Reading a nanobody interface, substitution by substitution

The starting design is a 118-residue nanobody set against a transposase-like protein from Halorhodospira. Its CDR3 loop lays aromatic side chains on a hydrophobic patch bordered by arginines, while CDR1 and CDR2 rest alongside. Nothing here is measured: all structures and effects on binding are predictions.

Target sequence: MHQEVSPQGRCVRFCLTTHGRHPWLARPEAVQRLRTAFRQVARRRPLVWDAAVVLPDAVHGLWRLPPDDPDPRPRWQAAKAHCTRHLRHWPGLPRGRLWRPGVAWWDVDPEAWREALDHIHWEPVRRGLVGRPEGWRYSSYRRCLAAGLYPAGWSGPQGGA

Starting nanobody: EVQLVESGGGVVQPGGSLRLSCAASGFTFGINQMAWYRQAAGIERELIASILTDDTIYYVDSVKGRFTISRDNSENTMYLQMNSLRAEDTGLYYCARWDLFEFDYDYWGQGTLVTVSS

Here is the predicted structure of the unmutated complex.
Amino acid sequence: MHQEVSPQGRCVRFCLTTHGRHPWLARPEAVQRLRTAFRQVARRRPLVWDAAVVLPDAVHGLWRLPPDDPDPRPRWQAAKAHCTRHLRHWPGLPRGRLWRPGVAWWDVDPEAWREALDHIHWEPVRRGLVGRPEGWRYSSYRRCLAAGLYPAGWSGPQGGA
Amino acid sequence: EVQLVESGGGVVQPGGSLRLSCAASGFTFGINQMAWYRQAAGIERELIASILTDDTIYYVDSVKGRFTISRDNSENTMYLQMNSLRAEDTGLYYCARWDLFEFDYDYWGQGTLVTVSS
């Protein structure tokens, strides 16, 4: 059944960044457009979010991709294109390009999966947007806390200051 | 498009067993995060077991050692084997597919009723 990516699929961590880091993402209209974009992508090229955080200037994600269709790049390309087509005329958005070209990304080995999860969920705190990770609305942290992945009062990734 | 259908509930004596099934369609089953919840009358829905994309499994303490979650990817079906059932296990059991980018929204089945009574 499984090709060569692990039977649990390929795990990739990534960051989509807005052009010029313009802070247009973390608001209801943009997040709703992102949801629609990734749902459409997932219908053609399945993907699962192990973690997600939407910051004003970036989308951080941890994906699990199926072994028989493990290339993340067409998925990012399609989602960015969808957002550009449907947002380009909204008032208050920057003129010109919405996204930085390219995607920062890397494969995540199983032993590094928890560290990746933790760092993504801590991003809103690290960026000074909130004092606690449960205070950031556009984050998978609260679901993961409810699912038992984190203790109440979790103090963030080890190795912080 | 995503569809989840639970089955296998029923009436059983304390100490008995049931096996619940969750048939899924509309997504790649084997890489999804899936969960079982239960809801007793007058109580909020409670997570009882989950299976993550890497097949890591979590159980709430009250069912640990008695319930077993599993999935069969070739049949797009998740199971919950419930042994040593107790009266407090009575409730409506739901399967769920977690979509963490939705942040607060999951895909739910309609539920299957389990009644444990003498």

Numbering is sequential along each chain, with no antibody scheme, and substitutions are always in the binder. The binder's Leu100, Phe101 and Phe103 cover the patch around target Trp49 and Ala52, with acidic neighbours reaching for the arginines.

Q: Binder Asn32 rests on target Val48, and binder Trp98 on target Ala147. Should N32T+W98F be avoided?

A: Yes, predicted binding drops. The variant has no reliable pose to inspect, and either substitution could be responsible.

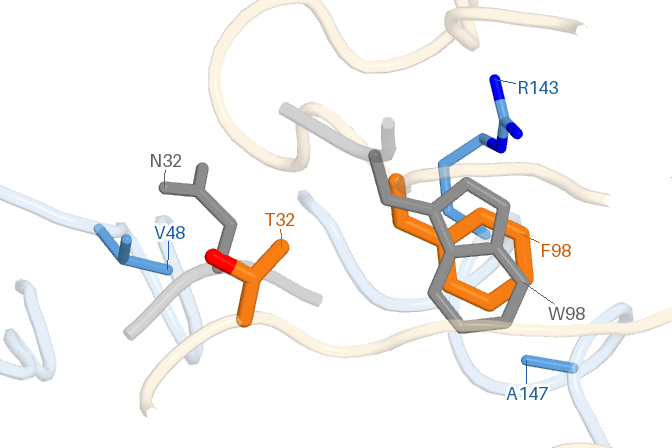
N32T+W98F near target Val48, Arg143 and Ala147, with old side chains gray, new ones orange and target residues blue. These views use one predicted model apiece and draw its polar contacts as dashes; a bond that most other predictions lack is treated as absent in the text.

Q: Binder Arg97 grazes target Leu47, while binder Phe101 nestles among target Leu34, Arg35, Phe38, Trp49, Ala52 and Val54. Is R97M+F101L worth synthesizing for tighter binding?

A: No, it is predicted to bind worse. Its placement is uncertain. Leucine may fill the patch less fully, but R97M could also contribute.

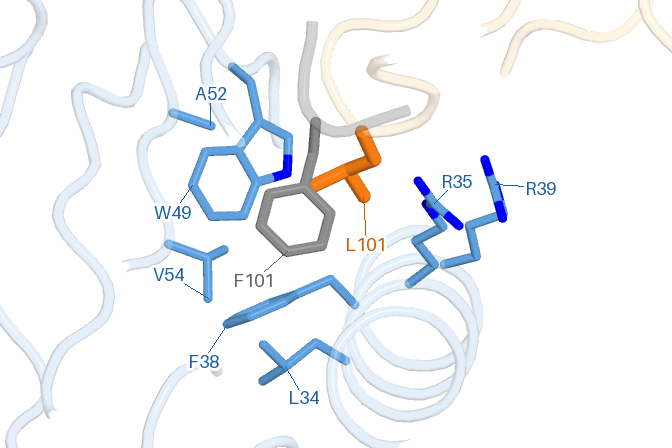
F101L among target Leu34, Arg35, Phe38 and Trp49.

Q: Binder Trp98 meets target Ala147, and binder Phe101 occupies the hydrophobic patch. Does W98Y+F101L make the association less stable?

A: Yes, the modelled association is far less stable, with no dependable pose. F101L is shared with the previous variant, so the steeper fall suggests that tyrosine replaces tryptophan poorly.

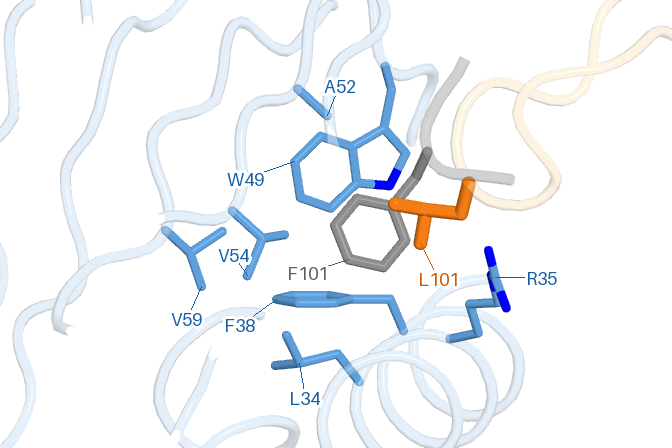
F101L beside target Phe38, Trp49, Val54 and Val59.

Q: W98G alone removes the ring system lying against target Ala147. Is binding lost?

A: Yes, predicted binding declines sharply, and no convincing pose emerges. Glycine offers no side chain and frees the backbone, so the tryptophan may both cover the target and brace CDR3.

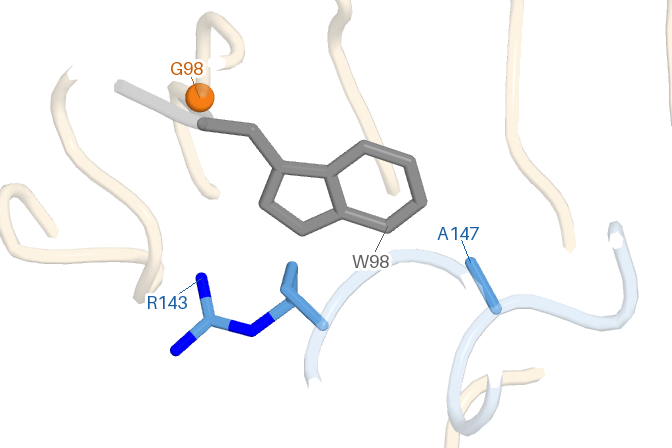
W98G laid onto the earlier pose, near target Arg143 and Ala147.

Q: In CDR2, Leu52 touches target Leu149. True or false: L52F strengthens binding.

A: True, predicted binding improves. The phenylalanine keeps target Leu149 and also reaches Trp113, Cys144 and Ala147. Its broad ring probably covers this largely nonpolar surface better than leucine can. L52F is carried forward in the best design so far.

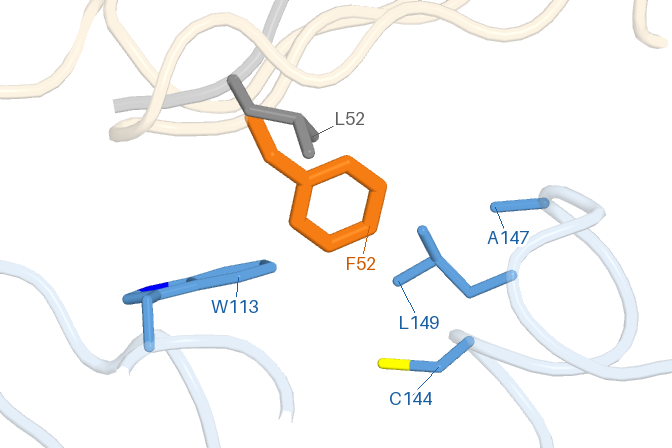
L52F with target Trp113, Cys144, Ala147 and Leu149.

Q: Binder Leu100 lies against target Trp49, Asp50, Ser140 and Arg143, and binder Tyr105 skims that arginine. Should I prioritize L100H+Y105E?

A: No, computed binding falls. Histidine keeps the same neighbours and the new glutamate makes a backbone hydrogen bond with target Arg143, but binder Gln33 loses its bond to target Trp49. A polar ring may suit the site less well than leucine, though the pair cannot be separated.

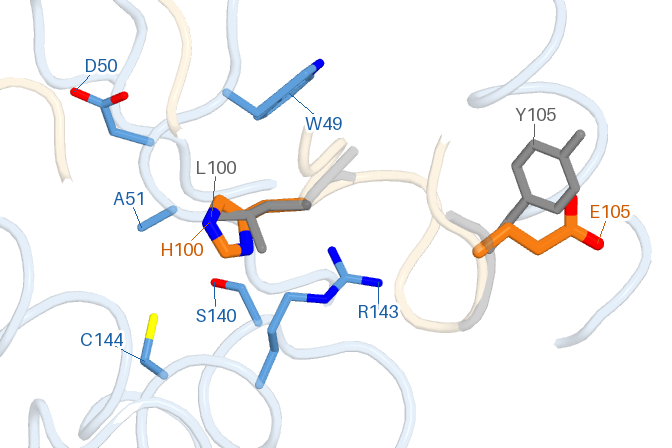
L100H+Y105E near target Trp49, Asp50, Ser140 and Arg143.

Q: Thr53 in CDR2 touches and hydrogen-bonds to target Asp50 and Arg64. Should T53S be avoided?

A: Not necessarily; it is predicted to be neutral. Serine keeps both hydrogen bonds, although its packing against target Asp50 goes, as does binder Phe52's contact with target Trp113. The methyl group seems to add little. Threonine stays.

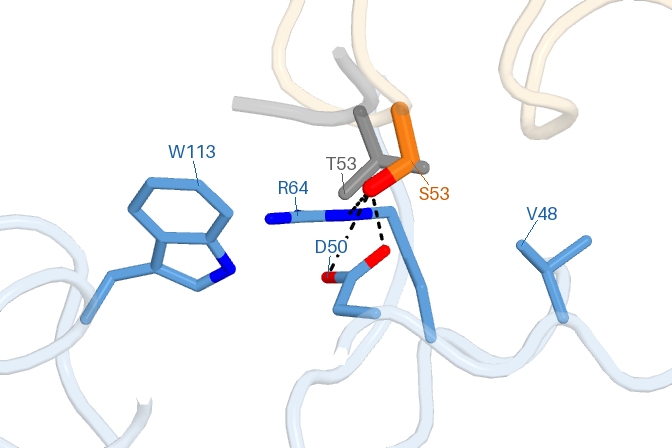
T53S with target Val48, Asp50, Arg64 and Trp113.

Q: Asp54 in CDR2 leans on target Trp113, and binder Phe101 fills the hydrophobic patch. Is D54S+F101P worth making for tighter binding?

A: No, it is expected to bind worse. Serine still meets target Trp113, but proline gives up all the ring's partners and touches only target Ser140. The vacated patch is the likelier cause.

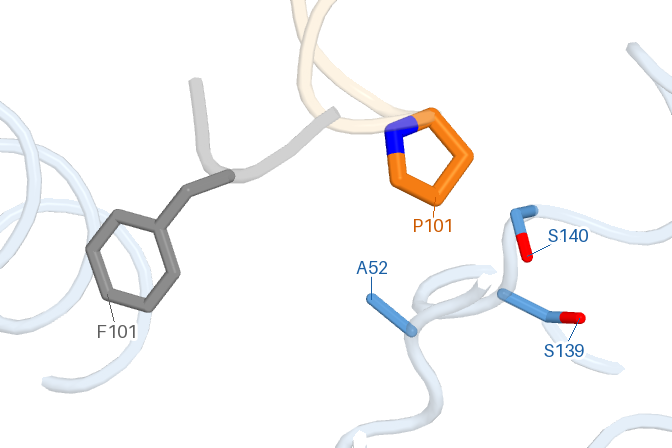
F101P near target Ala52, Ser139 and Ser140, with the old binder laid onto the new pose.

Q: Binder Asp54 touches target Trp113, and binder Trp98 now covers target Arg143 and Ala147. Does D54P+W98G destabilize the association?

A: Yes, it is predicted to be much less stable, and the variant cannot be placed reliably. W98G was very costly alone, so this says little about the proline.

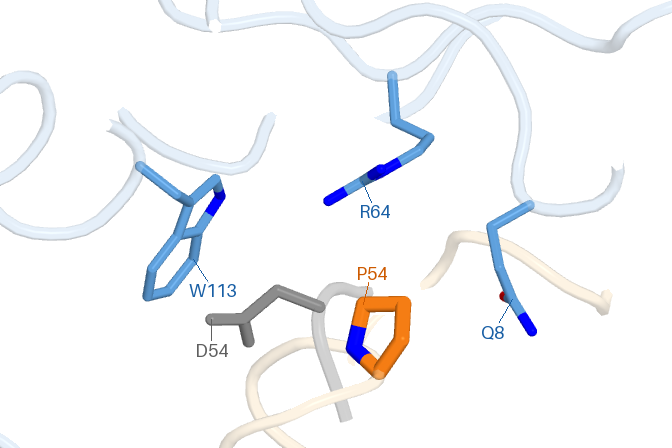
D54P laid onto the earlier pose, near target Gln8, Arg64 and Trp113.

Q: In the best design so far, Asn32 of CDR1 has no consistent target contact. Is binding lost with N32Y?

A: Yes, modelled binding declines. Tyrosine reaches target Val48, and binder Glu102 gains a salt bridge to target Arg35, so the contacts do not explain the loss.

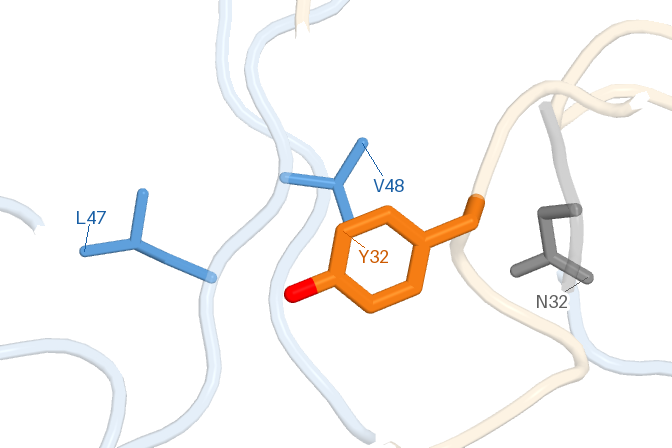
N32Y beside target Leu47 and Val48.

Q: Phe29 in CDR1 makes no lasting target contact, and Ser50 in CDR2 just brushes target Ala147. True or false: F29M+S50V strengthens binding.

A: False; predicted binding is essentially unchanged. Neither new side chain engages the target more than the old one, although nearby CDR2 contacts shuffle. Neither substitution is kept.

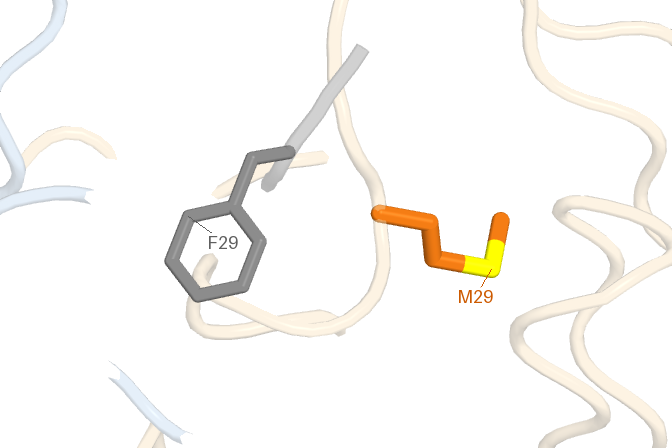
F29M with the old binder laid onto the new pose and no target residue close enough to draw.

Q: Binder Phe29 has no regular target partner, whereas binder Phe101 spans the hydrophobic patch. Should I prioritize F29V+F101L?

A: No, predicted binding falls. Leucine holds on to target Arg35, Phe38 and Trp49, with a backbone hydrogen bond to the arginine, but misses Leu34, Ala52 and Val54. It is probably too small for the site, though F29V may play a part.

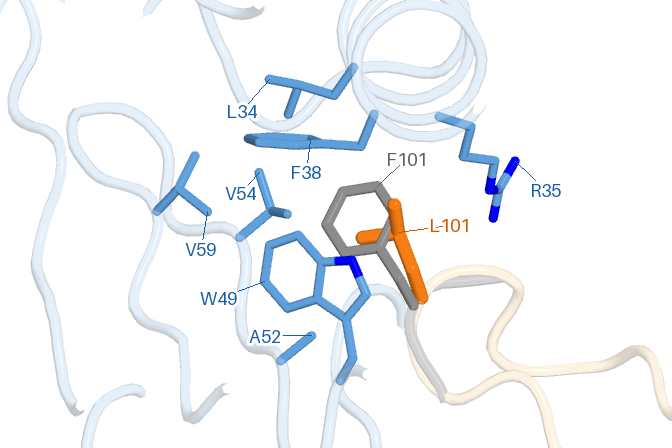
F101L among target Leu34, Phe38, Trp49, Ala52 and Val54.

Q: Binder Phe103 sits against target Ala52, Tyr138, Ser139 and Ser140, with a backbone hydrogen bond to Arg143. Should F103T be avoided?

A: Yes, computed binding drops steeply, leaving no trustworthy pose. A small, polar threonine presumably cannot replace the ring's broad packing.

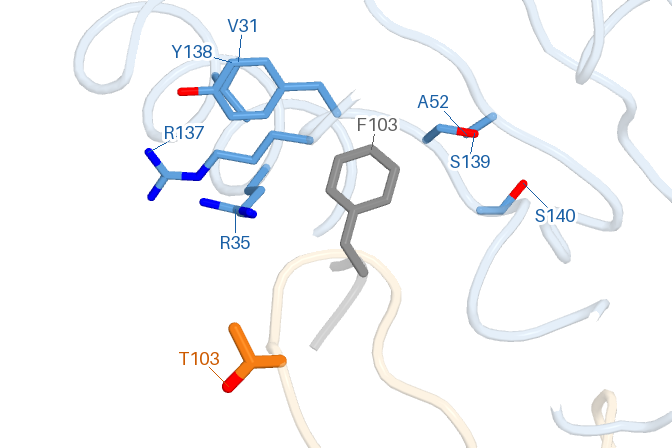
F103T laid onto the earlier pose, near target Ala52, Tyr138, Ser139 and Ser140.

Q: F103Y adds only a hydroxyl to that same ring beside target Ala52 and Tyr138. Is it worth synthesizing for tighter binding?

A: No, it is predicted to bind far worse, again without a settled pose. Being aromatic is evidently not enough. The site may lack room for the hydroxyl, or bury it without a hydrogen-bond partner.

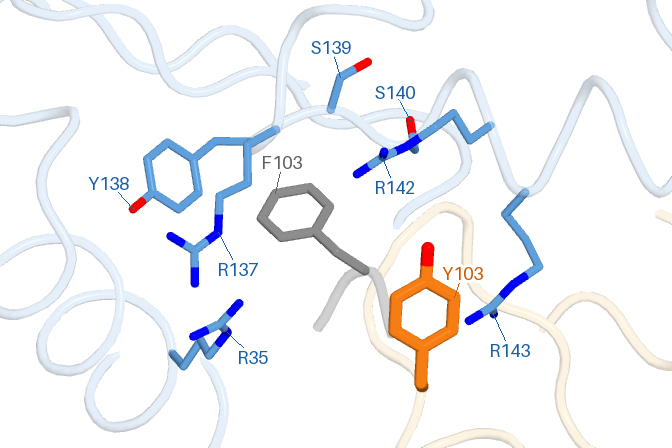
F103Y laid onto the earlier pose, near target Arg137, Tyr138, Ser139 and Arg143.

Q: Gln33 in CDR1 hydrogen-bonds to the backbone of target Trp49. Does Q33G make the association less stable?

A: Yes, the modelled association weakens. Glycine makes no lasting contact, and CDR2 loses packing from Phe52 to target Trp113 and a hydrogen bond to target Arg64. The glutamine may help align both loops along the target's strand.

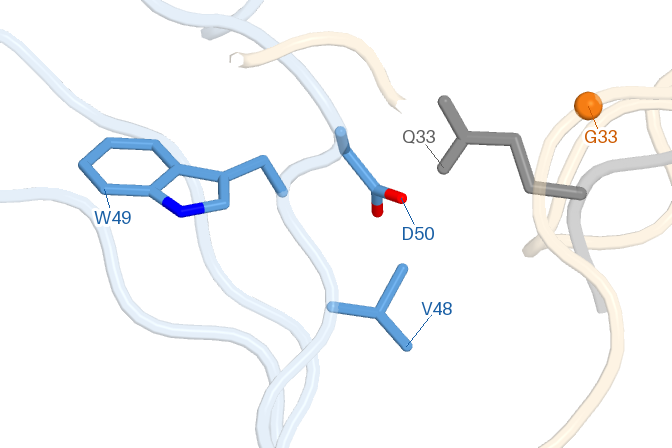
Q33G beside target Val48, Trp49 and Asp50.

Q: Binder Phe29 still lacks a steady partner, and binder Asp54 rests on target Trp113. Is binding lost with F29L+D54P?

A: No, a large gain is predicted. Neither new residue touches the target consistently, but binder Ile31 and Phe52 gain backbone hydrogen bonds with target Arg64. Phe52 also trades target Ala147 for Asp50, which binder Thr53 releases. Proline may fix CDR2 in a helpful shape, or leucine may resettle CDR1; neither is tested alone. Both join the best design so far.

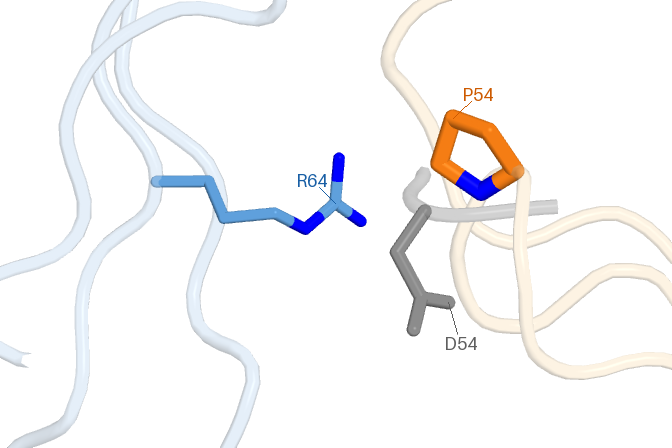
D54P near target Arg64, with the old binder laid onto the new pose.

Q: In CDR3, Asp104 now has no stable target contact, while Asp106 forms a salt bridge with target Arg143. True or false: D104Q+D106E strengthens binding.

A: False; predicted binding gets weaker. Glutamate keeps the bridge and lies against the arginine, which glutamine only grazes. The contacts offer no clear cause, though losing a negative charge near so many arginines could matter.

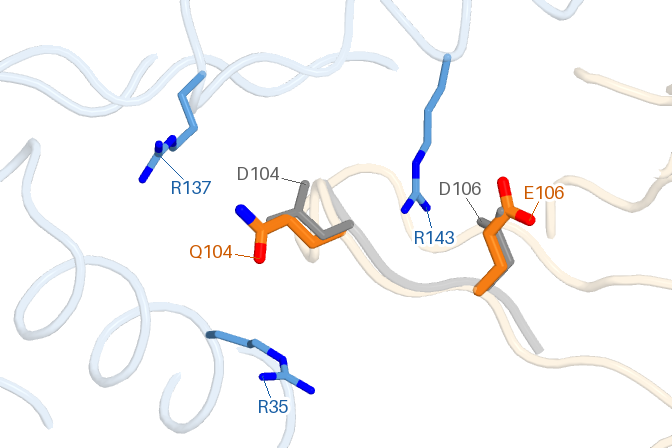
D104Q+D106E with target Arg35, Arg137 and Arg143.

Q: Ile31 in CDR1 touches target Val48 and has a backbone hydrogen bond with Arg64, while Tyr58 in CDR2 covers target Ala147 and Gly148. Should I prioritize I31Q+Y58H?

A: Yes, predicted binding rises. Glutamine meets target Pro66 instead, histidine keeps the tyrosine's partners, and the binder's framework Leu47 shifts from target Ala147 to Ala146. More polar side chains may suit these edges of the interface, but neither can be credited alone. Both are kept.

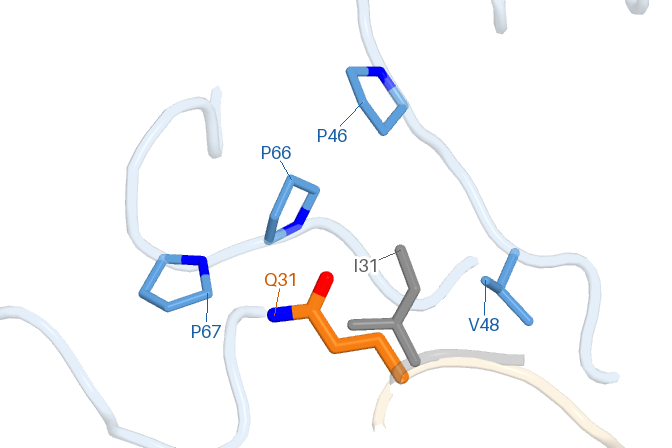
I31Q near target Pro46, Val48, Pro66 and Pro67.

The best design overall carries F29L+I31Q+L52F+D54P+Y58H. It is predicted to bind far better than the start, with a confidently modelled interface.

Final nanobody: EVQLVESGGGVVQPGGSLRLSCAASGFTLGQNQMAWYRQAAGIERELIASIFTPDTIHYVDSVKGRFTISRDNSENTMYLQMNSLRAEDTGLYYCARWDLFEFDYDYWGQGTLVTVSS

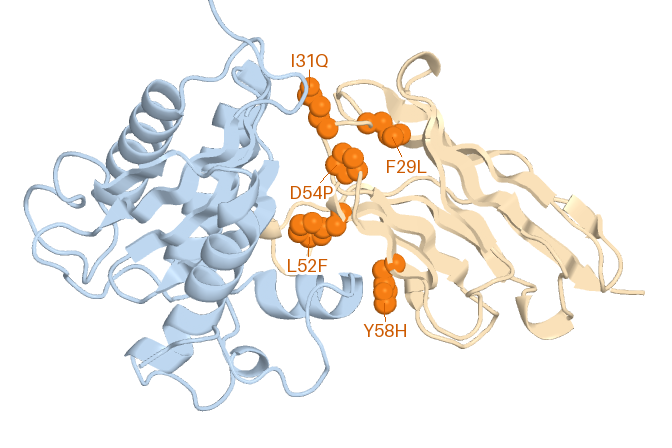
The whole final complex, with the target pale blue, the binder pale orange and side chains that differ from the start as orange spheres.

What does this target want? The predictions favor a large hydrophobic core in the binder's CDR3: tryptophan at 98 over target Arg143 and Ala147, phenylalanine at 101 against target Phe38 and Trp49, and phenylalanine at 103 beside target Ala52 and Tyr138. Single substitutions support positions 98 and 103, whereas the case for Phe101, and for leucine at 100, rests on pairs. Around this core, binder Glu102 pairs with target Arg35 and Arg39, and binder Asp106 with target Arg143.

Elsewhere on the binder, the predictions favor phenylalanine at 52 for the surface around target Trp113 and Leu149, and glutamine at 33 to bond with the target's backbone. They also favor Leu29 together with Pro54, perhaps for loop shape, and Gln31 together with His58. They argue against shrinking the core aromatics, placing tyrosine at 103 or 32, putting glycine at 33 and, more tentatively, disturbing the aspartates at 104 and 106.